# Nanobody variants against a phage tail assembly protein

The starting design was a 116-residue nanobody (VHH) that sat across helices and neighbouring loops of a phage tail assembly protein, using both its CDRs and its framework.

Target sequence (possibly one domain of the protein): METITLTKAITVKGKEVDKIELDFNSVTGQDMINAETEARAAGDQSPSVLLSMKYQAALAAKIIGISYDDVIGLPGEDFKKIVLPVANFLLS

Starting design: EVQLVESGGGLVQPGRSLTLSCAASGFAVSDYNLGWYRQAPGKQRELVAAIIIDIPLYADSVKGRFTISRDNAKNSIYLQMNSLRPEDTALYYCAADHLKTTGGYWGQGTQVTVSS

Predicted complex (target, then binder):
Amino acid sequence: METITLTKAITVKGKEVDKIELDFNSVTGQDMINAETEARAAGDQSPSVLLSMKYQAALAAKIIGISYDDVIGLPGEDFKKIVLPVANFLLS
Amino acid sequence: EVQLVESGGGLVQPGRSLTLSCAASGFAVSDYNLGWYRQAPGKQRELVAAIIIDIPLYADSVKGRFTISRDNAKNSIYLQMNSLRPEDTALYYCAADHLKTTGGYWGQGTQVTVSS
Repeated sequence: METITLTKAITVKGKEVDKIELDFNSVTGQDMINAETEARAAGDQSPSVLLSMKYQAALAAKIIGISYDDVIGLPGEDFKKIVLPVANFLLS
Repeated sequence: EVQLVESGGGLVQPGRSLTLSCAASGFAVSDYNLGWYRQAPGKQRELVAAIIIDIPLYADSVKGRFTISRDNAKNSIYLQMNSLRPEDTALYYCAADHLKTTGGYWGQGTQVTVSS
């Protein structure tokens, strides 16, 4: 599990939070398949989803419990903090 | 015209080192997530090293042996491969995926063969 402190609070399940937790131990293969579907629906045409920040963002959204649009709408520095651990998880 | 051209492959003995190069033209490598993939005969293509938002990341199978790097001035991507094993034998491709839009590019590949 990795805890990320955001520079701007977001709403998660009706609560405003400035910290989020990325629990990779809870990620299922279904979560990963669903994230691929979400990224493709958002316009991802990459032949490899592992380099795709759209896929990384979609998987992060599922782990956090927020929408894809909420993830891509984050300030750039918060977005980076979220997608890099996901990319690392996908390579491990 | 967009191109990625790999070079530096060859036949090497186990335990030796090899550096792969990938020259990019038609785009700036600094605008992309970058990766090195490999495909061994009869296997699926796998990502072994990447630069994601300027951060190098590695597959467990190559961690500590391979180093990805980027030279923005030469518009090139490199893979330093140390302590090579027969299992590293594969066709190696560089790849780029745009940071802001969809889509990306592949090179044609360079063969690395690790054999006695």

Residues are numbered sequentially along each chain, without an antibody scheme. The binder's Asn33, Tyr37, Leu47, Ile52 and Asp97 gathered around target Leu51. CDR2 lay against the target helix running from Lys80 to Leu91, while CDR3 reached target Met53 and the loop from Gly43 to Ser46.

All structures and effects on binding here are a prediction model's presumably reasonable guesses, and none was measured. Each round made one mutation in the incumbent, the best design up to that point.

Round 1. Ile53Leu changed a CDR2 residue that rested against target Met53 and Lys80. Predicted binding stayed about the same, and the starting design remained the incumbent. Leucine kept both neighbours and also reached target Leu84, suggesting that either branched hydrocarbon could cover this patch and that the extra contact added little.

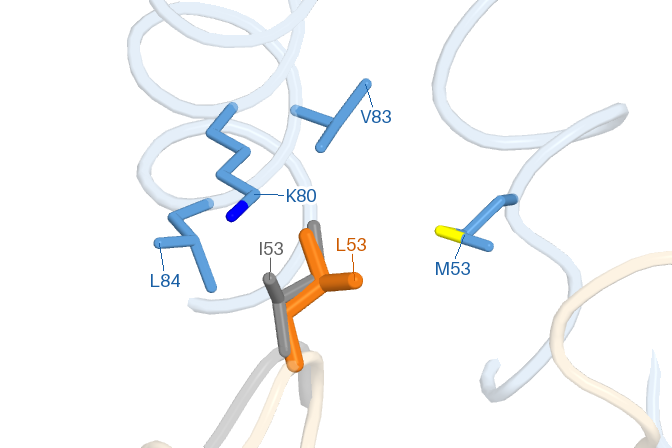
Ile53Leu, with the old side chain in gray, the new one in orange, and target Met53, Lys80, Val83 and Leu84 in blue. Each close-up shows one of several predicted models, with close polar atoms joined by dashes; the discussion ignores those that don't recur across predictions.

Round 2. Gly103Lys added a long, positively charged side chain to a CDR3 position that only grazed target Ser46. The mutation was predicted to strengthen binding and was carried forward. Lysine merely brushed target Gln45, but the adjacent binder Thr102 gained hydrogen bonds to target Asp44 and the backbones of Gln45 and Ser46. Elsewhere, binder Leu57 lost contact with target Leu91. Replacing a flexible glycine may have settled CDR3 into a shape that matched the target loop.

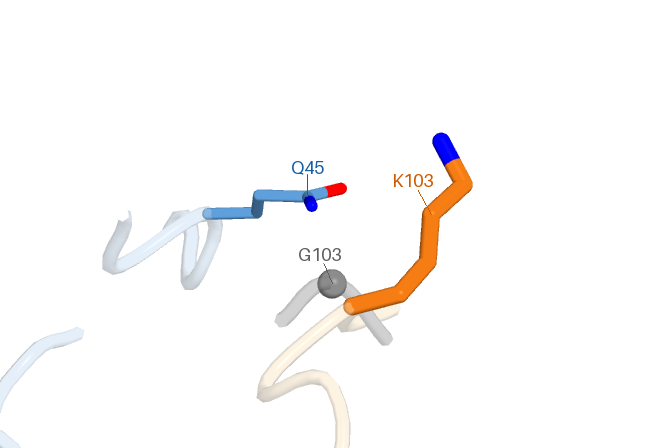
Gly103Lys beside target Gln45.

Round 3. Leu57Glu put an acid in CDR2, where leucine lay against target Ala87 and Asn88. Predicted binding weakened greatly, and Leu57 stayed. The binder could no longer be placed reliably, so there were no new contacts to interpret. A plausible cause was the cost of stripping water from a carboxylate against a largely nonpolar helix face.

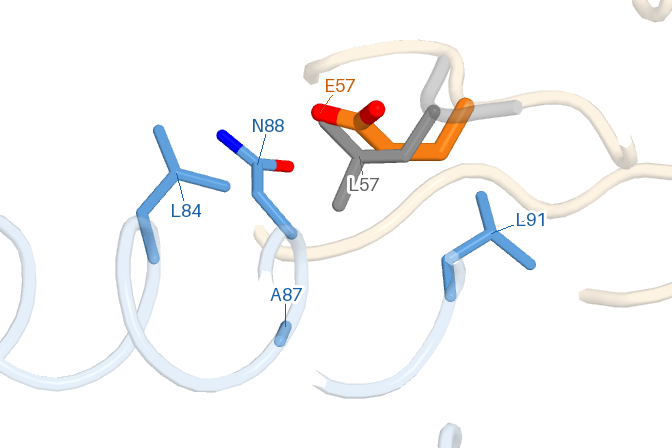
Leu57Glu with target Leu84, Ala87, Asn88 and Leu91.

Round 4. In CDR1, Gly35Met replaced a glycine that made only faint contact with target Leu51. This was predicted to weaken binding severely, and the incumbent stood. No dependable arrangement of the complex emerged. Glycine probably left room for target Leu51 among the surrounding binder side chains, and methionine would have competed for that space.

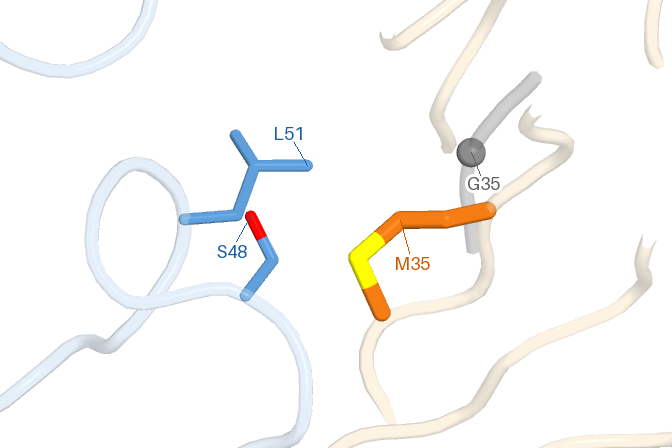
Gly35Met near target Ser48 and Leu51.

Round 5. Thr102Phe exchanged the CDR3 threonine that touched target Lys54 and hydrogen-bonded to Asp44 and the backbones of Gln45 and Ser46. Binding was predicted to weaken, so threonine was retained. Phenylalanine leaned on target Met53 and Lys54 and kept the main-chain bond to Ser46, but the bonds to Asp44 and Gln45 disappeared. Added nonpolar surface apparently could not replace a small hydroxyl-bearing side chain at this polar loop.

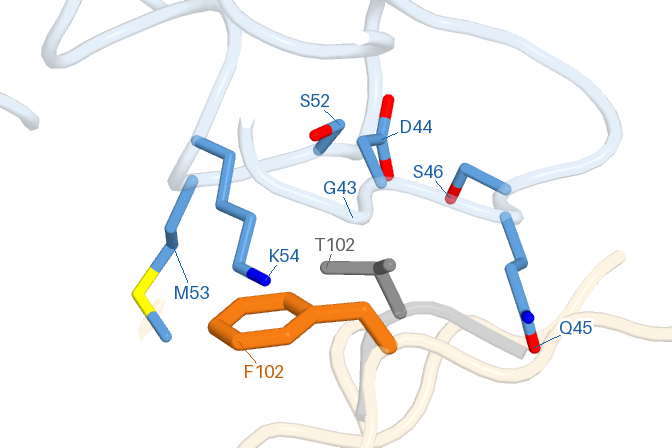
Thr102Phe with target Asp44, Gln45, Ser46, Met53 and Lys54.

Round 6. Tyr105Trp enlarged a CDR3 aromatic residue that skimmed target Pro47. The mutation left predicted binding essentially unchanged and was not adopted. Tryptophan made the same marginal contact, while binder Leu57 regained target Leu91. The position seemed too peripheral for ring size to matter much.

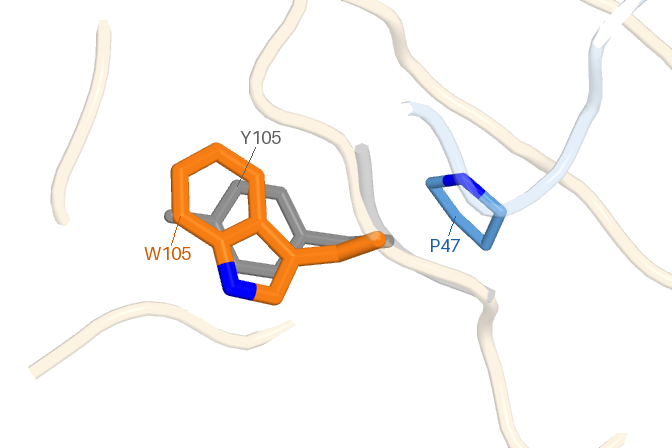
Tyr105Trp next to target Pro47.

Round 7. Ile52Glu introduced a charge at a CDR2 position nestled among target Leu51, Leu84 and Ala87. The prediction was for weaker binding, and the incumbent kept Ile52. Glutamate formed a hydrogen bond to target Gln56 and still met Leu84 and Ala87, but lost Leu51. The new bond probably did not repay the cost of placing a charge in hydrophobic surroundings.

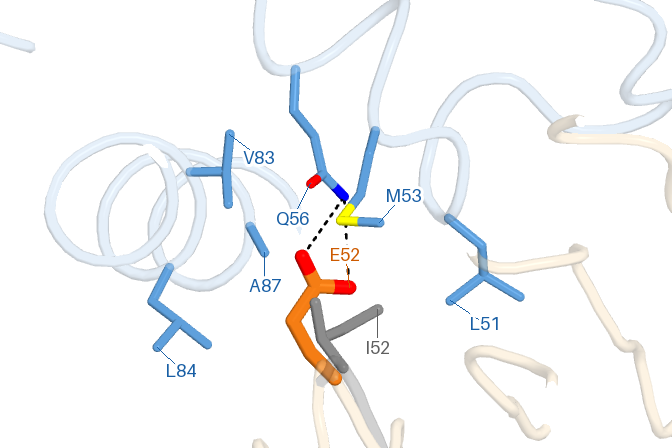
Ile52Glu among target Leu51, Gln56, Leu84 and Ala87.

Round 8. Asn33Leu replaced the CDR1 amide that hydrogen-bonded to the backbone of target Leu51 with a hydrocarbon of similar size. A large weakening of binding was predicted, and the mutation was dropped. The model found no trustworthy placement for this variant. A leucine side chain cannot form that bond, which may have helped fix the binder's position around target Leu51.

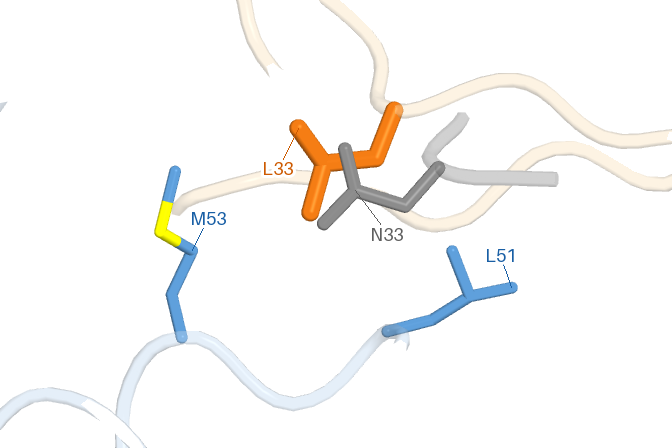
Asn33Leu with target Leu51 and Met53.

Round 9. Asp97Thr altered a CDR3 residue that hydrogen-bonded to target Ser46 and lay against Leu51. It was predicted to strengthen binding, and the variant became the incumbent. Threonine gave up the Ser46 bond, kept Leu51 and added contact with target Ser52. A neutral side chain with a methyl group was probably easier to bury beside a leucine than a carboxylate had been.

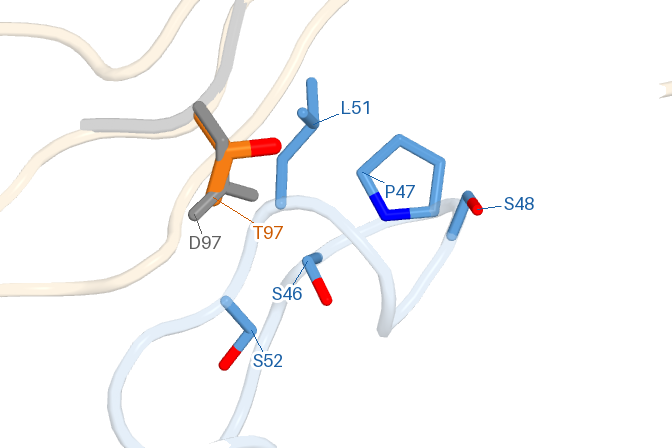
Asp97Thr with target Ser46, Leu51 and Ser52.

Round 10. Leu99His placed an imidazole ring where a CDR3 leucine had rested on target Met53. Predicted binding strengthened, and His99 joined the incumbent. Histidine met the same methionine, while binder Thr97 lost its contact with target Ser52. The contacts did not explain the gain, although a flat ring can interact favorably with methionine's sulfur.

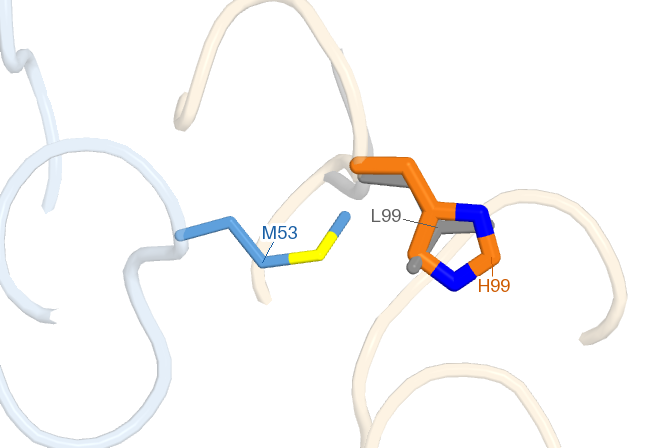
Leu99His beside target Met53.

Round 11. His99Val swapped that ring, lying against target Met53, for a short branched side chain. Valine was predicted to weaken binding, so histidine remained. Contact with Met53 persisted. Since histidine ranked above both leucine and valine, ring shape or polarity seemed to matter more here than hydrophobicity alone.

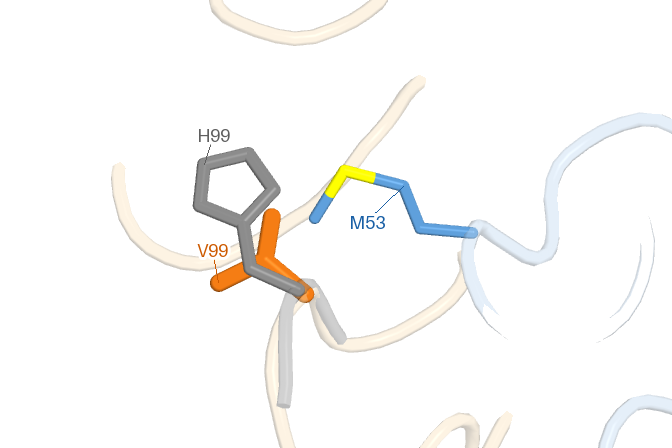
His99Val beside target Met53.

Round 12. Thr101Ala trimmed a CDR3 residue in light contact with target Gly43, Gln45 and Lys54. Modelled binding weakened, and the incumbent was kept. Alanine settled against target Asp44 and Lys54 and made a main-chain hydrogen bond with Gln45, while binder Thr97 picked up target Ser46 and Ser52. However, binder Thr102 lost its hold on Asp44 and its bond to the Gln45 backbone. Thr101 may have served mainly to position its neighbour.

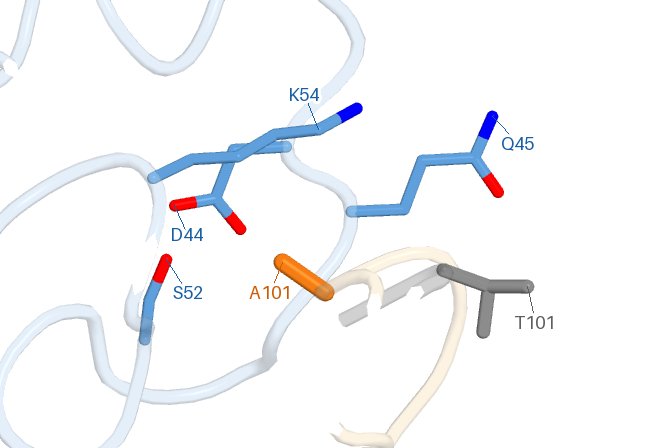
Thr101Ala with target Asp44, Gln45, Ser52 and Lys54.

Round 13. Leu57Met put a more flexible nonpolar chain at the CDR2 position facing target Ala87 and Asn88. No appreciable change in binding was predicted, and leucine stayed. Methionine kept those contacts and reached target Leu84, as did binder Ile53. Binder Ala50 met target Leu91, but binder Tyr37 lost target Leu51. Together with round 3, this suggested that nonpolar character mattered more than exact shape.

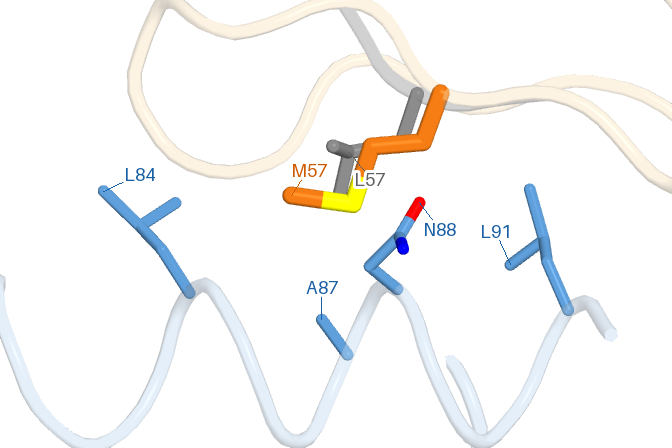
Leu57Met with target Leu84, Ala87, Asn88 and Leu91.

Round 14. Ile52His brought a polar ring into the CDR2 site bordered by target Leu51, Leu84 and Ala87. It was predicted to weaken binding sharply and was set aside. Histidine kept Leu84 and Ala87, added target Met53 and Val83, and hydrogen-bonded to Gln56. Like glutamate, though, it lost Leu51. Both results pointed to a need for an aliphatic side chain against that leucine, which wider contact elsewhere did not offset.

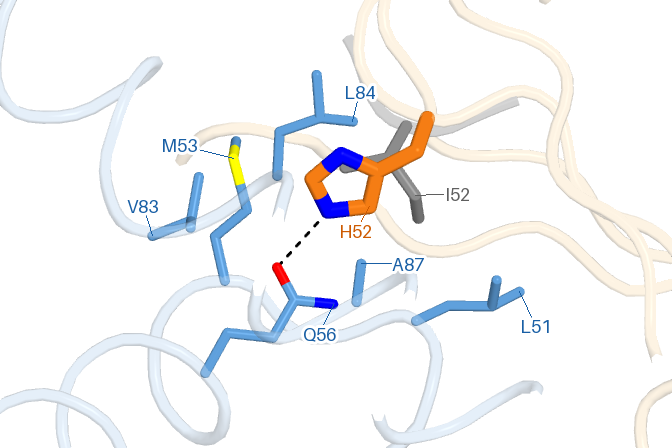
Ile52His among target Leu51, Met53, Gln56, Val83, Leu84 and Ala87.

Round 15. Thr101Gln lengthened the CDR3 side chain that grazed target Gly43, Gln45 and Lys54. Much weaker binding was predicted, leaving the incumbent in place. Glutamine found no consistent partner, and binder Thr102 lost its hydrogen bonds to target Asp44, Gln45 and Ser46. As with alanine, the disruption appeared next door, suggesting that the β-branched threonine supported the conformation of CDR3.

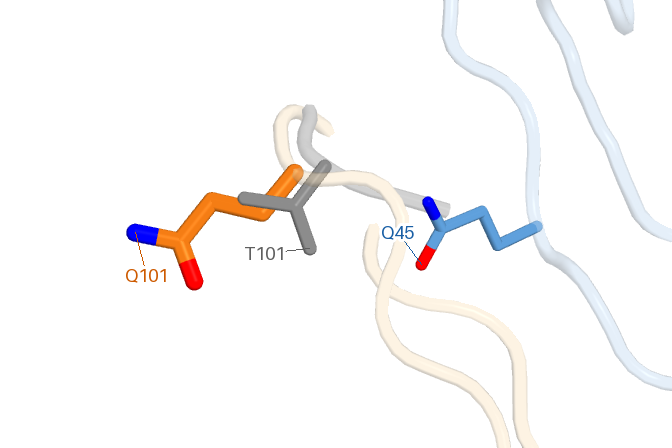
Thr101Gln near target Gln45.

Round 16. Thr102Arg substituted a long cation for the threonine that touched target Asp44 and Lys54 and hydrogen-bonded to Asp44, Gln45 and Ser46. The mutation was predicted to weaken binding greatly and was not kept. Arginine lay along target Gly43, Asp44 and Gln45 with none of those bonds. Although its charge complemented Asp44, it was probably too long to preserve the close fit between the loops.

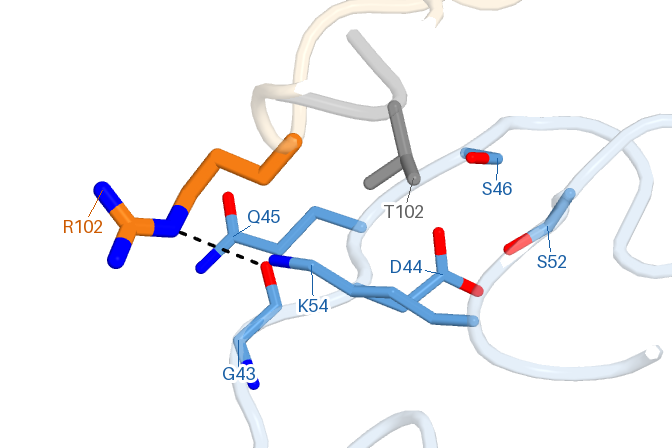
Thr102Arg with target Gly43, Asp44, Gln45, Ser46 and Lys54.

Round 17. Thr102Gly removed the side chain of the same threonine, which bonded to the target from Asp44 to Ser46 and touched Lys54. Predicted binding weakened by a wide margin, and Thr102 was retained. Only the main-chain bond to Ser46 survived. Bulk alone therefore could not explain the results at this position, and threonine's own hydrogen bonding and restraint on the backbone likely contributed.

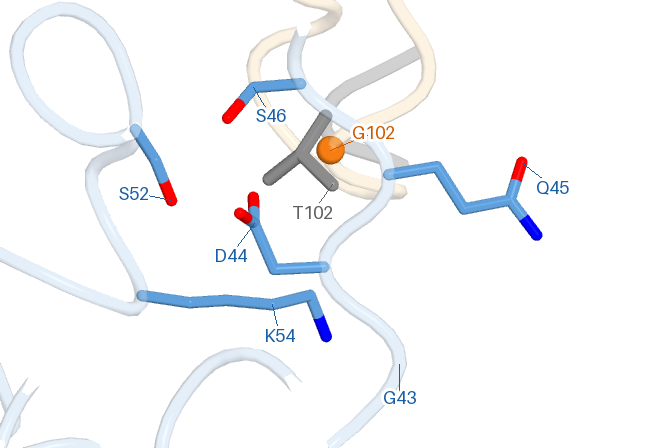
Thr102Gly with target Asp44, Gln45, Ser46 and Lys54.

Round 18. Thr97Asp restored the starting aspartate where threonine sat against target Leu51, now with His99 present in the binder. Binding was predicted to weaken greatly, so Thr97 stayed. Aspartate recovered its hydrogen bond to target Ser46 and still touched Leu51. This agreed in direction with round 9, and again suggested that burying the charge cost more than the bond returned.

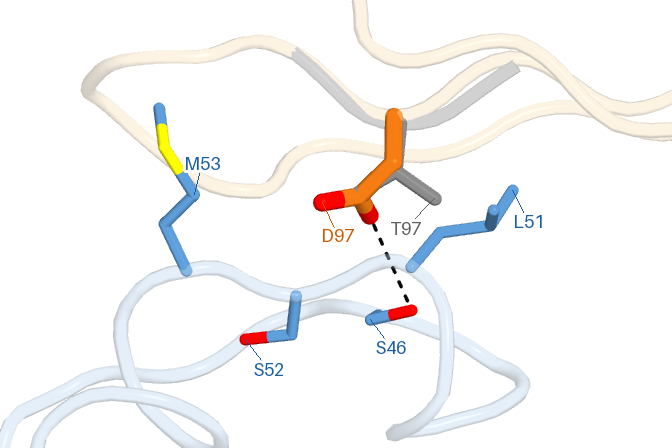
Thr97Asp with target Ser46, Leu51, Ser52 and Met53.

The best design overall carried Gly103Lys, Asp97Thr and Leu99His, all in CDR3. It was predicted to bind far more strongly than the starting design, and its interface was modelled with confidence.

Final design: EVQLVESGGGLVQPGRSLTLSCAASGFAVSDYNLGWYRQAPGKQRELVAAIIIDIPLYADSVKGRFTISRDNAKNSIYLQMNSLRPEDTALYYCAATHHKTTKGYWGQGTQVTVSS

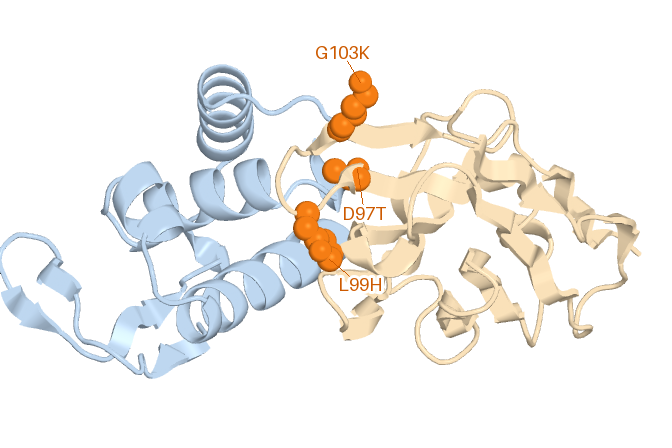
The whole final complex, with the target in pale blue, the binder in pale orange and the side chains that differ from the start as orange spheres.

Against this target, the predictions favored a binder that enclosed target Leu51 with uncharged residues: a hydrogen-bonding Asn33, a space-leaving Gly35, an aliphatic Ile52 and a compact Thr97. The binder's framework residues Tyr37, Leu47, Asp60 and Trp106, along with Ile55 in CDR2, also made contact but were never varied. Along the target helix from Lys80 to Leu91, nonpolar side chains fitted, with isoleucine or leucine at binder position 53 and leucine or methionine at 57. Against target Met53, histidine was preferred at binder position 99.

At the target loop from Asp44 to Ser46, the predictions favored a hydrogen-bonding threonine at binder position 102, flanked by Thr101 and by lysine rather than glycine at 103. They argued against acids at binder positions 52, 57 and 97, histidine at 52, bulk at 35, loss of the amide at 33, and every replacement tried at 101 and 102. They also disfavored gaining a hydrogen bond at the price of placing a charge beside the target's hydrophobic patch.